# Mutations in a helical minibinder against a grass acylphosphatase

A loop phenylalanine stood out among the many arginines of the site targeted on this acylphosphatase from the grass family (Poaceae). The binder was a 63-residue miniprotein that faced the site with two helices. All structures and binding outcomes described here were computed, and none was measured.

Target sequence: MFPSATAPRHGRLALTPRSVAAARRAMASASPQPPPPPPPPQGQHPSPANSNPKAVRVVVKGRVQGVFFRDWTVETARALGLAGWVRNRRDGTVEALLSGDPARVDEMVSRHLPVGPRAAAVTAVVPSPADPVDPAEGFSRKPTA

Starting binder sequence: SLKEEYEELLEDKANFRKAFDVFIKEAIEKGTMSDKEIAEEYALKEEYMRMLNEMIEEYEKLQ

Predicted structure:
């Protein structure tokens, strides 16, 4: 008879780089969340058409590797409409480029990065100025440097 | 590239194991998590480690 193509083959559950990324994302957000803040005042998204974009390069120090900090950063930066990248550094820090609306960049640096995901213990966020990047590049992880 | 993906998986595994041990030790010492929350963290760890190990094994078969 026809043994179903559904008969398990080892690793059938879509073991791909994308499925590992999805697991990392779930791990980055798998804690009780504080209640969401009240919605912002209606009217409009913060001005995505700001003609004076800002960019900041940040170095994040603390227990920030192995805690899904990069995946949390990608999720948070994308939710803020920011472009750029995040990577581990071999000195144990996390480095990111954050580019976009100045208010959202400032929010990322001052409100979100000092907290990080649940397993992180951020001890410092060290920003420096950087040149903005094309918003069409989106936000992604980069290899360890 | 396949080599970069493999090396990233190995790096993630090593970094995660070290960070998880510290995280749990601190949570126990400071009493910031209940027994139930600690058990949930271990379940998440085991699932993530399973996925990482399976992917690493698949990459090693391709070499």

Each trial was made from, and compared with, the working design, meaning the best design up to that point. All mutations were in the binder.

## Trial 1: D to Q at position 12, A to L at position 19

In helix 1, D12 formed salt bridges with target R24, R70 and R141, and A19 rested against target G66. Predicted binding was greatly reduced, and the pair was dropped. The variant had no reliable placement, possibly because it lost a charge suited to the arginines or because leucine crowded the loop.

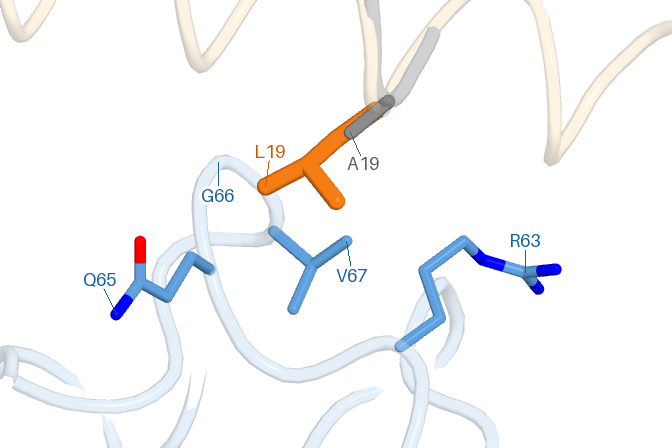
A to L at position 19, overlaid on the earlier pose, with the old side chain gray, the new one orange and target R63, Q65, G66 and V67 blue. The close-ups each come from a single predicted structure, whose polar contacts are dashed; a bond that most other predictions lack is treated as absent in the text.

## Trial 2: F to R at position 23

F23, in helix 1, lay against target A119. With arginine there, the modelled interaction became far weaker, so F23 stayed. No dependable pose emerged. The mutation probably removed a hydrophobic contact while bringing positive charge to an already positive surface.

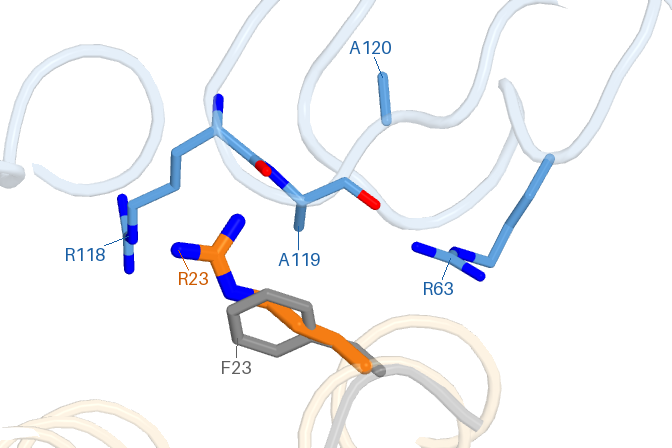
F to R at position 23, overlaid on the earlier pose near target R63, R118 and A119.

## Trial 3: E to A at position 8, E to D at position 26

These helix 1 glutamates paired with target R141 and R63, respectively. Computed binding went down sharply, and the starting design remained in place. The binder's position became uncertain. Removing one acid, shortening the other, or both may have broken useful salt bridges.

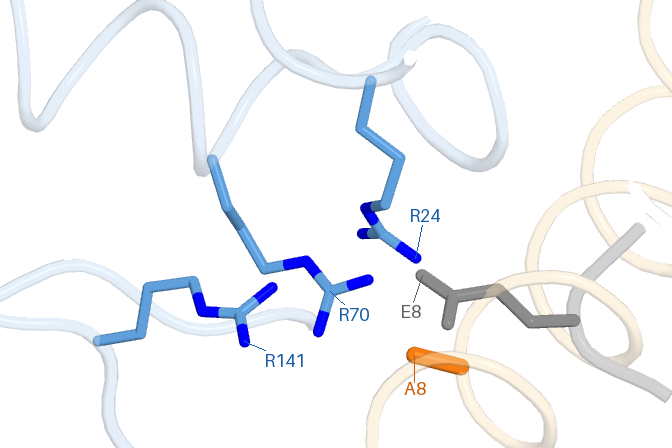
E to A at position 8, with target R24, R70 and R141.

## Trial 4: F to N at position 16, E to Q at position 37

F16, in helix 1, touched target M27 and F68, whereas E37, in helix 2, had no lasting target contact. Predicted binding improved, and this became the working design.

N16 hydrogen-bonded to the backbone of target G66, while Q37 remained unengaged. The binder shifted, bringing its F20, F23 and E41 onto target R63 and giving up the earlier contacts of its A19, V22 and F23. A small amide plausibly suited the accessible glycine backbone, although this trial did not separate the mutations.

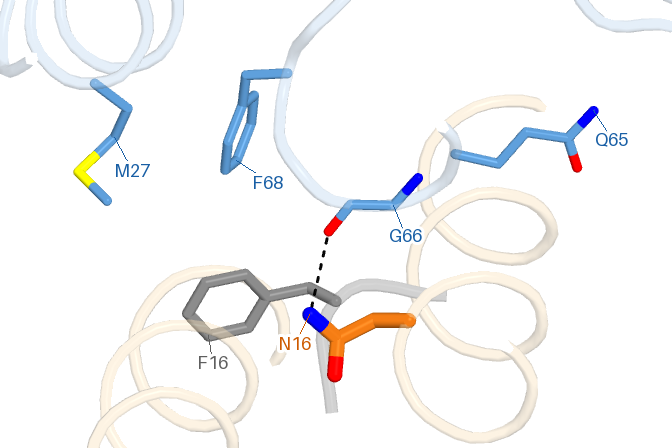
F to N at position 16, with target M27, Q65, G66 and F68.

## Trial 5: F to L at position 20

F20, in helix 1, now lay against target R63 and V67. Leucine was predicted to diminish binding greatly and was not kept. The complex could not be placed with confidence, suggesting that hydrophobicity alone could not replace the flat ring against arginine.

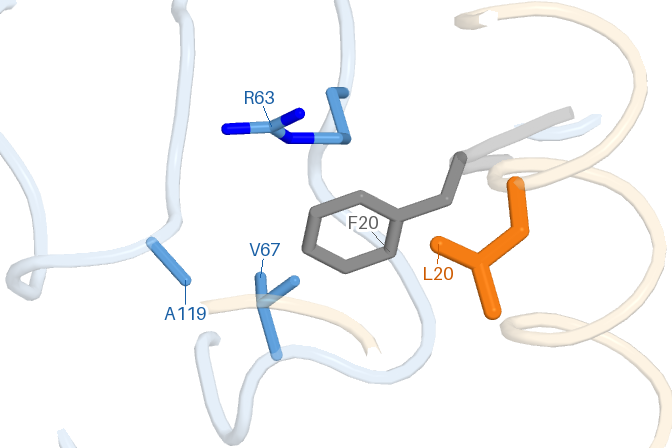
F to L at position 20, overlaid on the earlier pose near target R63, V67 and A119.

## Trial 6: D to R at position 12, F to W at position 20

D12 bridged target R24 and R70, and F20 contacted target R63 and V67. The modelled interaction weakened severely, and both mutations were discarded. No clear pose remained. Charge repulsion at position 12 and excess bulk at position 20 were each plausible causes.

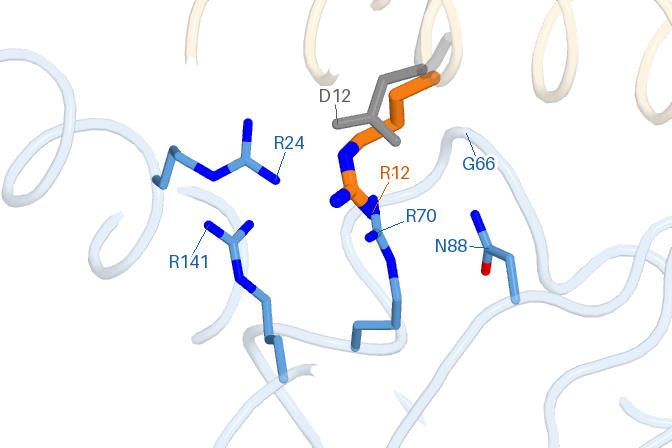
D to R at position 12, overlaid on the earlier pose near target R24, G66, R70, N88 and R141.

## Trial 7: E to D at position 8, M to S at position 49

E8 paired with target R70 and R141, while M49, in helix 2, made no persistent target contact. Computed binding went up, and both mutations were carried forward. D8 kept those salt bridges and added target R24, and S49 stayed off the interface. The shorter acid may have fitted the arginine cluster better, though a contribution from serine could not be excluded.

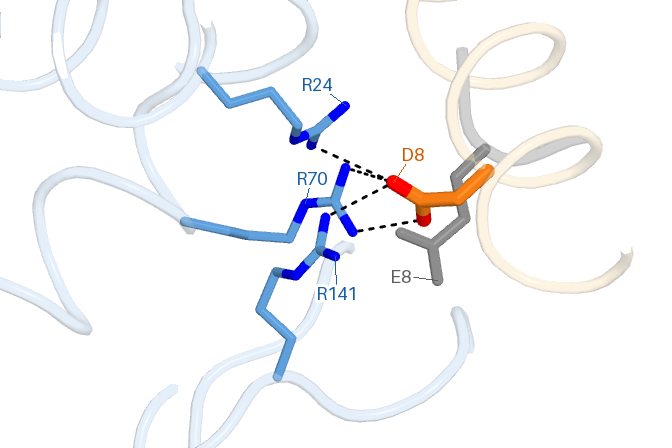
E to D at position 8, with target R24, R70 and R141.

## Trial 8: E to T at position 5, F to Q at position 20

In helix 1, E5 formed a salt bridge with target R141, and F20 met target R63 and V67. Predicted binding fell steeply, leaving the working design as it was. The variant found no reliable pose, perhaps through losing the charge pair, the aromatic face or both.

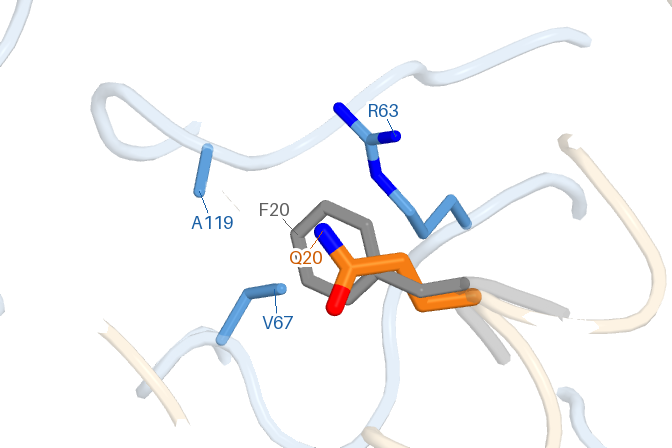
F to Q at position 20, overlaid on the earlier pose near target R63, V67 and A119.

## Trial 9: F to Y at position 20, L to Q at position 62

F20 sat against target R63 and V67, and L62, at the end of helix 2, against target P17. The modelled interaction became much weaker, and neither mutation was retained. Y20 moved to target A119, Q62 made no stable contact, and the shifted binder lost the bridge from its E41 to target R63. The added hydroxyl may have disfavored the previous arrangement, but losing the leucine could also have mattered.

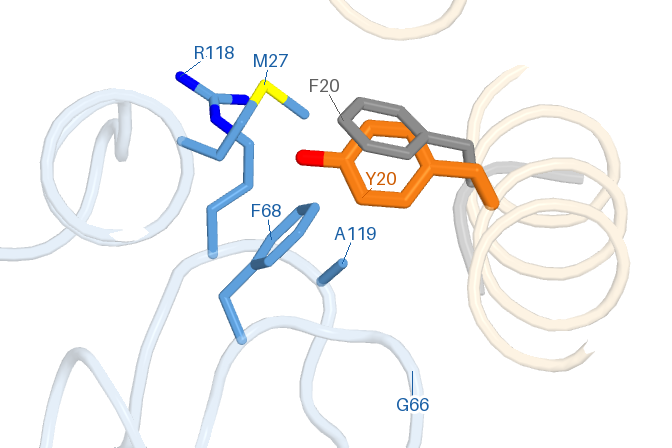
F to Y at position 20, with the old binder overlaid on the new pose near target M27, G66, F68 and A119.

## Trial 10: E to A at position 40

E40, in helix 2, had no regular partner on the target. Predicted binding was essentially unchanged, and the working design kept E40. Alanine made no lasting contact either, consistent with a position outside the interface.

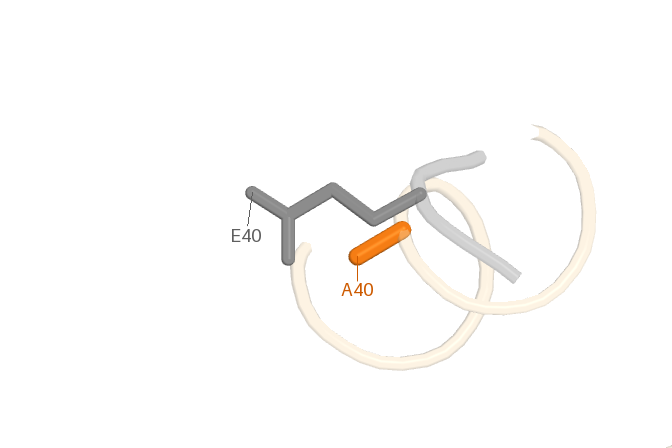
E to A at position 40, with no target residue near enough to be drawn.

## Trial 11: L to F at position 52

L52, in helix 2, touched target F68. The mutation was predicted to boost binding and entered the working design. F52 reached both G66 and F68 of the target, so the larger ring probably covered this loop more fully. Binder D12 gained a hydrogen bond to target N88 and lost its bridge to R24, while binder F20 left target V67.

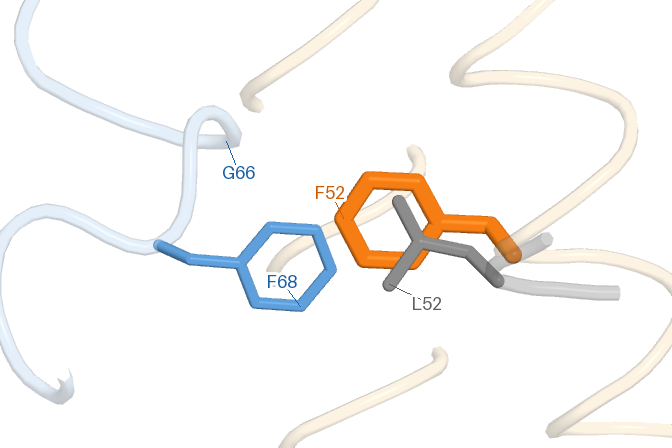
L to F at position 52, with target G66 and F68.

## Trial 12: L to M at position 44

L44, in helix 2, rested on target A119. Computed binding stayed about level, and leucine was retained. M44 made the same contact, although binder F52 no longer reached target G66. A flexible hydrophobic chain of similar size apparently served about as well.

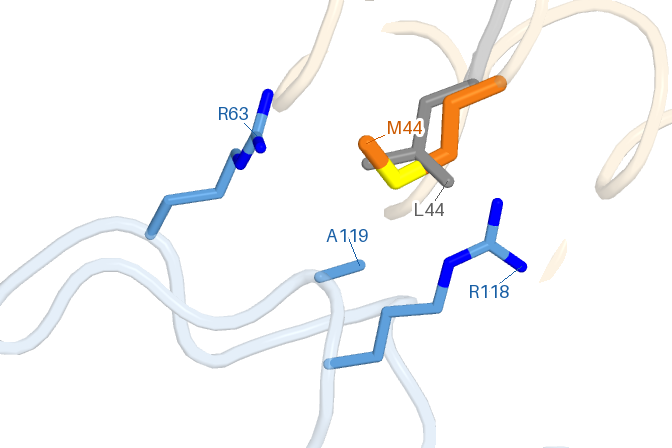
L to M at position 44, with target R63, R118 and A119.

## Trial 13: E to K at position 5, N to D at position 16

E5 paired with target R141, and N16 hydrogen-bonded to the backbone of target G66. Predicted binding was greatly reduced, and the pair was set aside. No trustworthy pose resulted. Lysine may have repelled the arginine, and aspartate lacked the hydrogen-bond donor that asparagine offered.

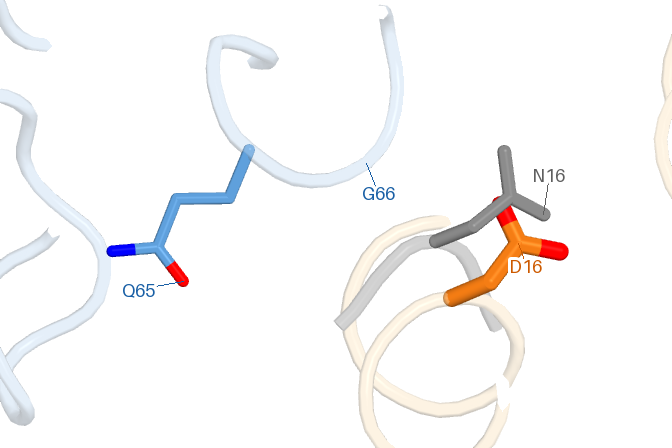
N to D at position 16, overlaid on the earlier pose near target Q65 and G66.

## Trial 14: L to Y at position 9, L to E at position 44

L9, in helix 1, only grazed target V20 and R24, while L44 contacted target A119. Computed binding dropped far below that of the working design, which kept both leucines. The variant's placement was uncertain. Tyrosine may have been too bulky, or glutamate ill suited to a nonpolar contact.

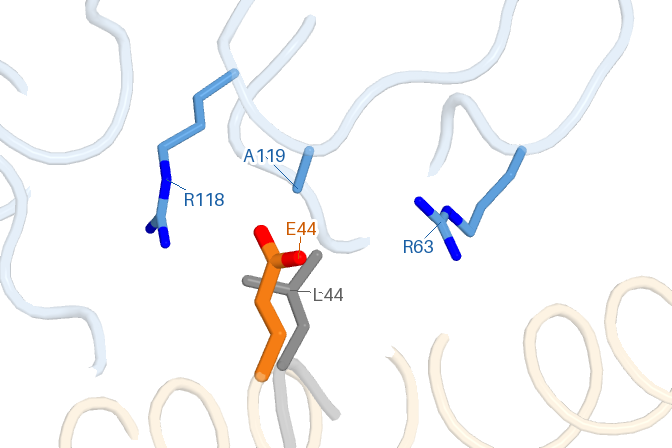
L to E at position 44, overlaid on the earlier pose near target R63, R118 and A119.

## Trial 15: L to V at position 9, Y to I at position 48

L9 lightly brushed target V20 and R24, whereas Y48, in helix 2, spanned target M27, V67, F68 and A119. The modelled interaction got weaker, and the variant was dropped. I48 reached only target A119, and V9 skimmed target R24. Binder E5 lost its salt bridge and D12 its hydrogen bonds, although D12 regained target R24 and F20 regained target V67. Isoleucine probably could not cover the patch that the ring had filled.

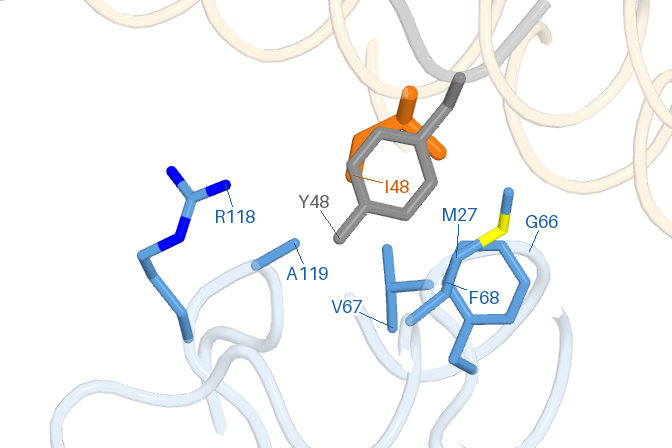
Y to I at position 48, with target M27, V67, F68 and A119.

## Trial 16: L to I at position 9, E to K at position 47

L9 made glancing contact with target V20 and R24, and E47, in helix 2, bridged to target R118. Together the mutations were predicted to diminish binding greatly, and neither was kept. The binder adopted a different pose, with K47 pairing with target E75 and I9 just reaching target R141. The charge reversal plausibly disfavored the earlier arrangement.

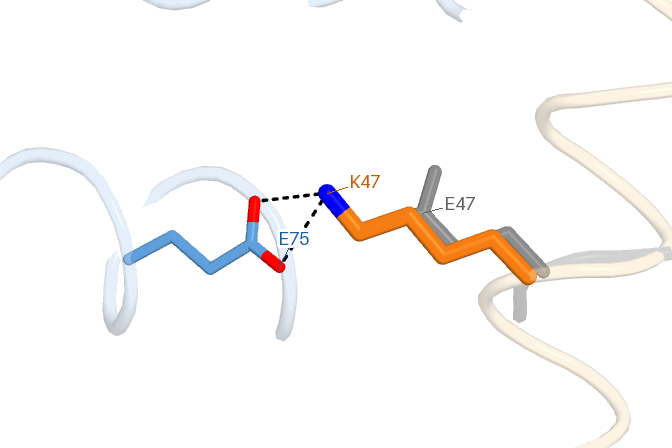
E to K at position 47, with the old binder overlaid on the new pose near target E75.

## Trial 17: N to F at position 16

This mutation restored the starting residue where N16 hydrogen-bonded to the backbone of target G66. Computed binding went down sharply, so N16 stayed. F16 touched target G66 and V67 but could not make that bond, and binder D12 also lost its hydrogen bond to G66. This single mutation showed that asparagine mattered in the working design, probably by satisfying the loop backbone.

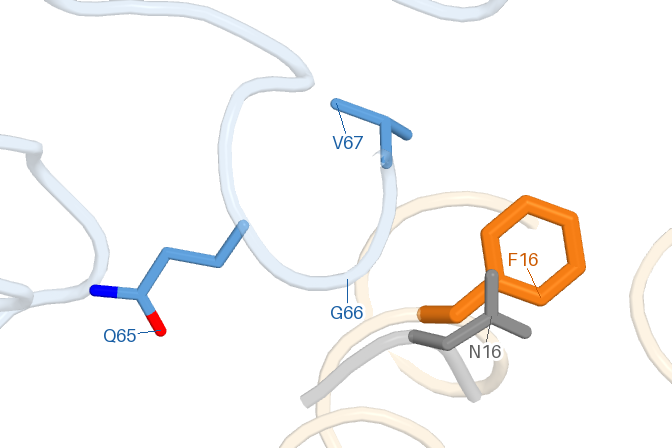
N to F at position 16, with target Q65, G66 and V67.

## Trial 18: E to F at position 58

E58, in helix 2, lay against target L15 and V20. Predicted binding was about the same, and the mutation was not adopted. F58 additionally touched target T16 and P17, but binder M55 lost target A23 and R24, so the gains and losses may have cancelled.

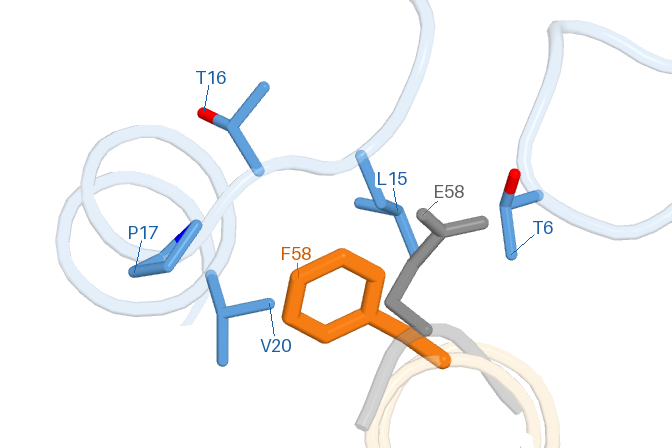
E to F at position 58, with target L15, T16, P17 and V20.

## Trial 19: L to F at position 44, L to I at position 62

L44 contacted target A119, and L62 contacted target P17. The modelled interaction became far weaker, and both leucines stayed. F44 lay against target R118 instead, and I62 only brushed target L15. Either change of shape could have spoiled a close fit.

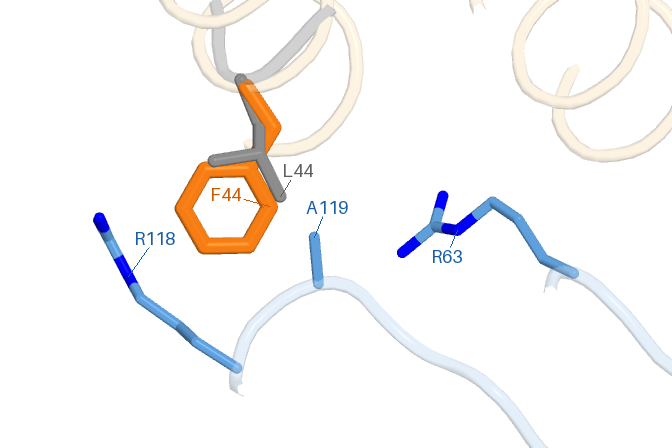
L to F at position 44, with target R63, R118 and A119.

## The resulting design

The best design came from trial 11. It carried E to D at position 8, F to N at position 16, E to Q at position 37, M to S at position 49 and L to F at position 52. Its predicted binding was far better than that of the starting design, and its interface was modelled with confidence.

Final binder sequence: SLKEEYEDLLEDKANNRKAFDVFIKEAIEKGTMSDKQIAEEYALKEEYSRMFNEMIEEYEKLQ

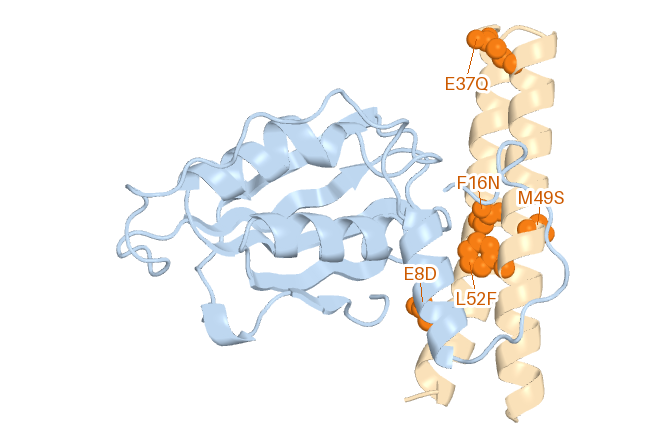
The whole final complex, with the target pale blue, the binder pale orange and the side chains that differ from the start as orange spheres.

## What the predictions favored against this target

The predictions favored acids facing the target's arginines: binder E5, D8 and D12 at the cluster of R24, R70 and R141, binder E41 at R63, and binder E47 at R118. The backbone of target G66 was best served by hydrogen-bonding partners, notably asparagine at binder position 16.

Aromatic rings carried much of the packing, with binder F20 and F23 against target R63, and binder Y48 and F52 around target F68. Position 44 accepted leucine or methionine against target A119, while positions 40 and 58 tolerated the changes tried without benefit.

The clearest things to avoid were phenylalanine at position 16, leucine at position 20 and arginine at position 23. Paired mutations also argued, less directly, against other replacements of F20, a smaller side chain at position 48, a charged or aromatic one at position 44, and neutralizing or reversing the acids that met the target's arginines.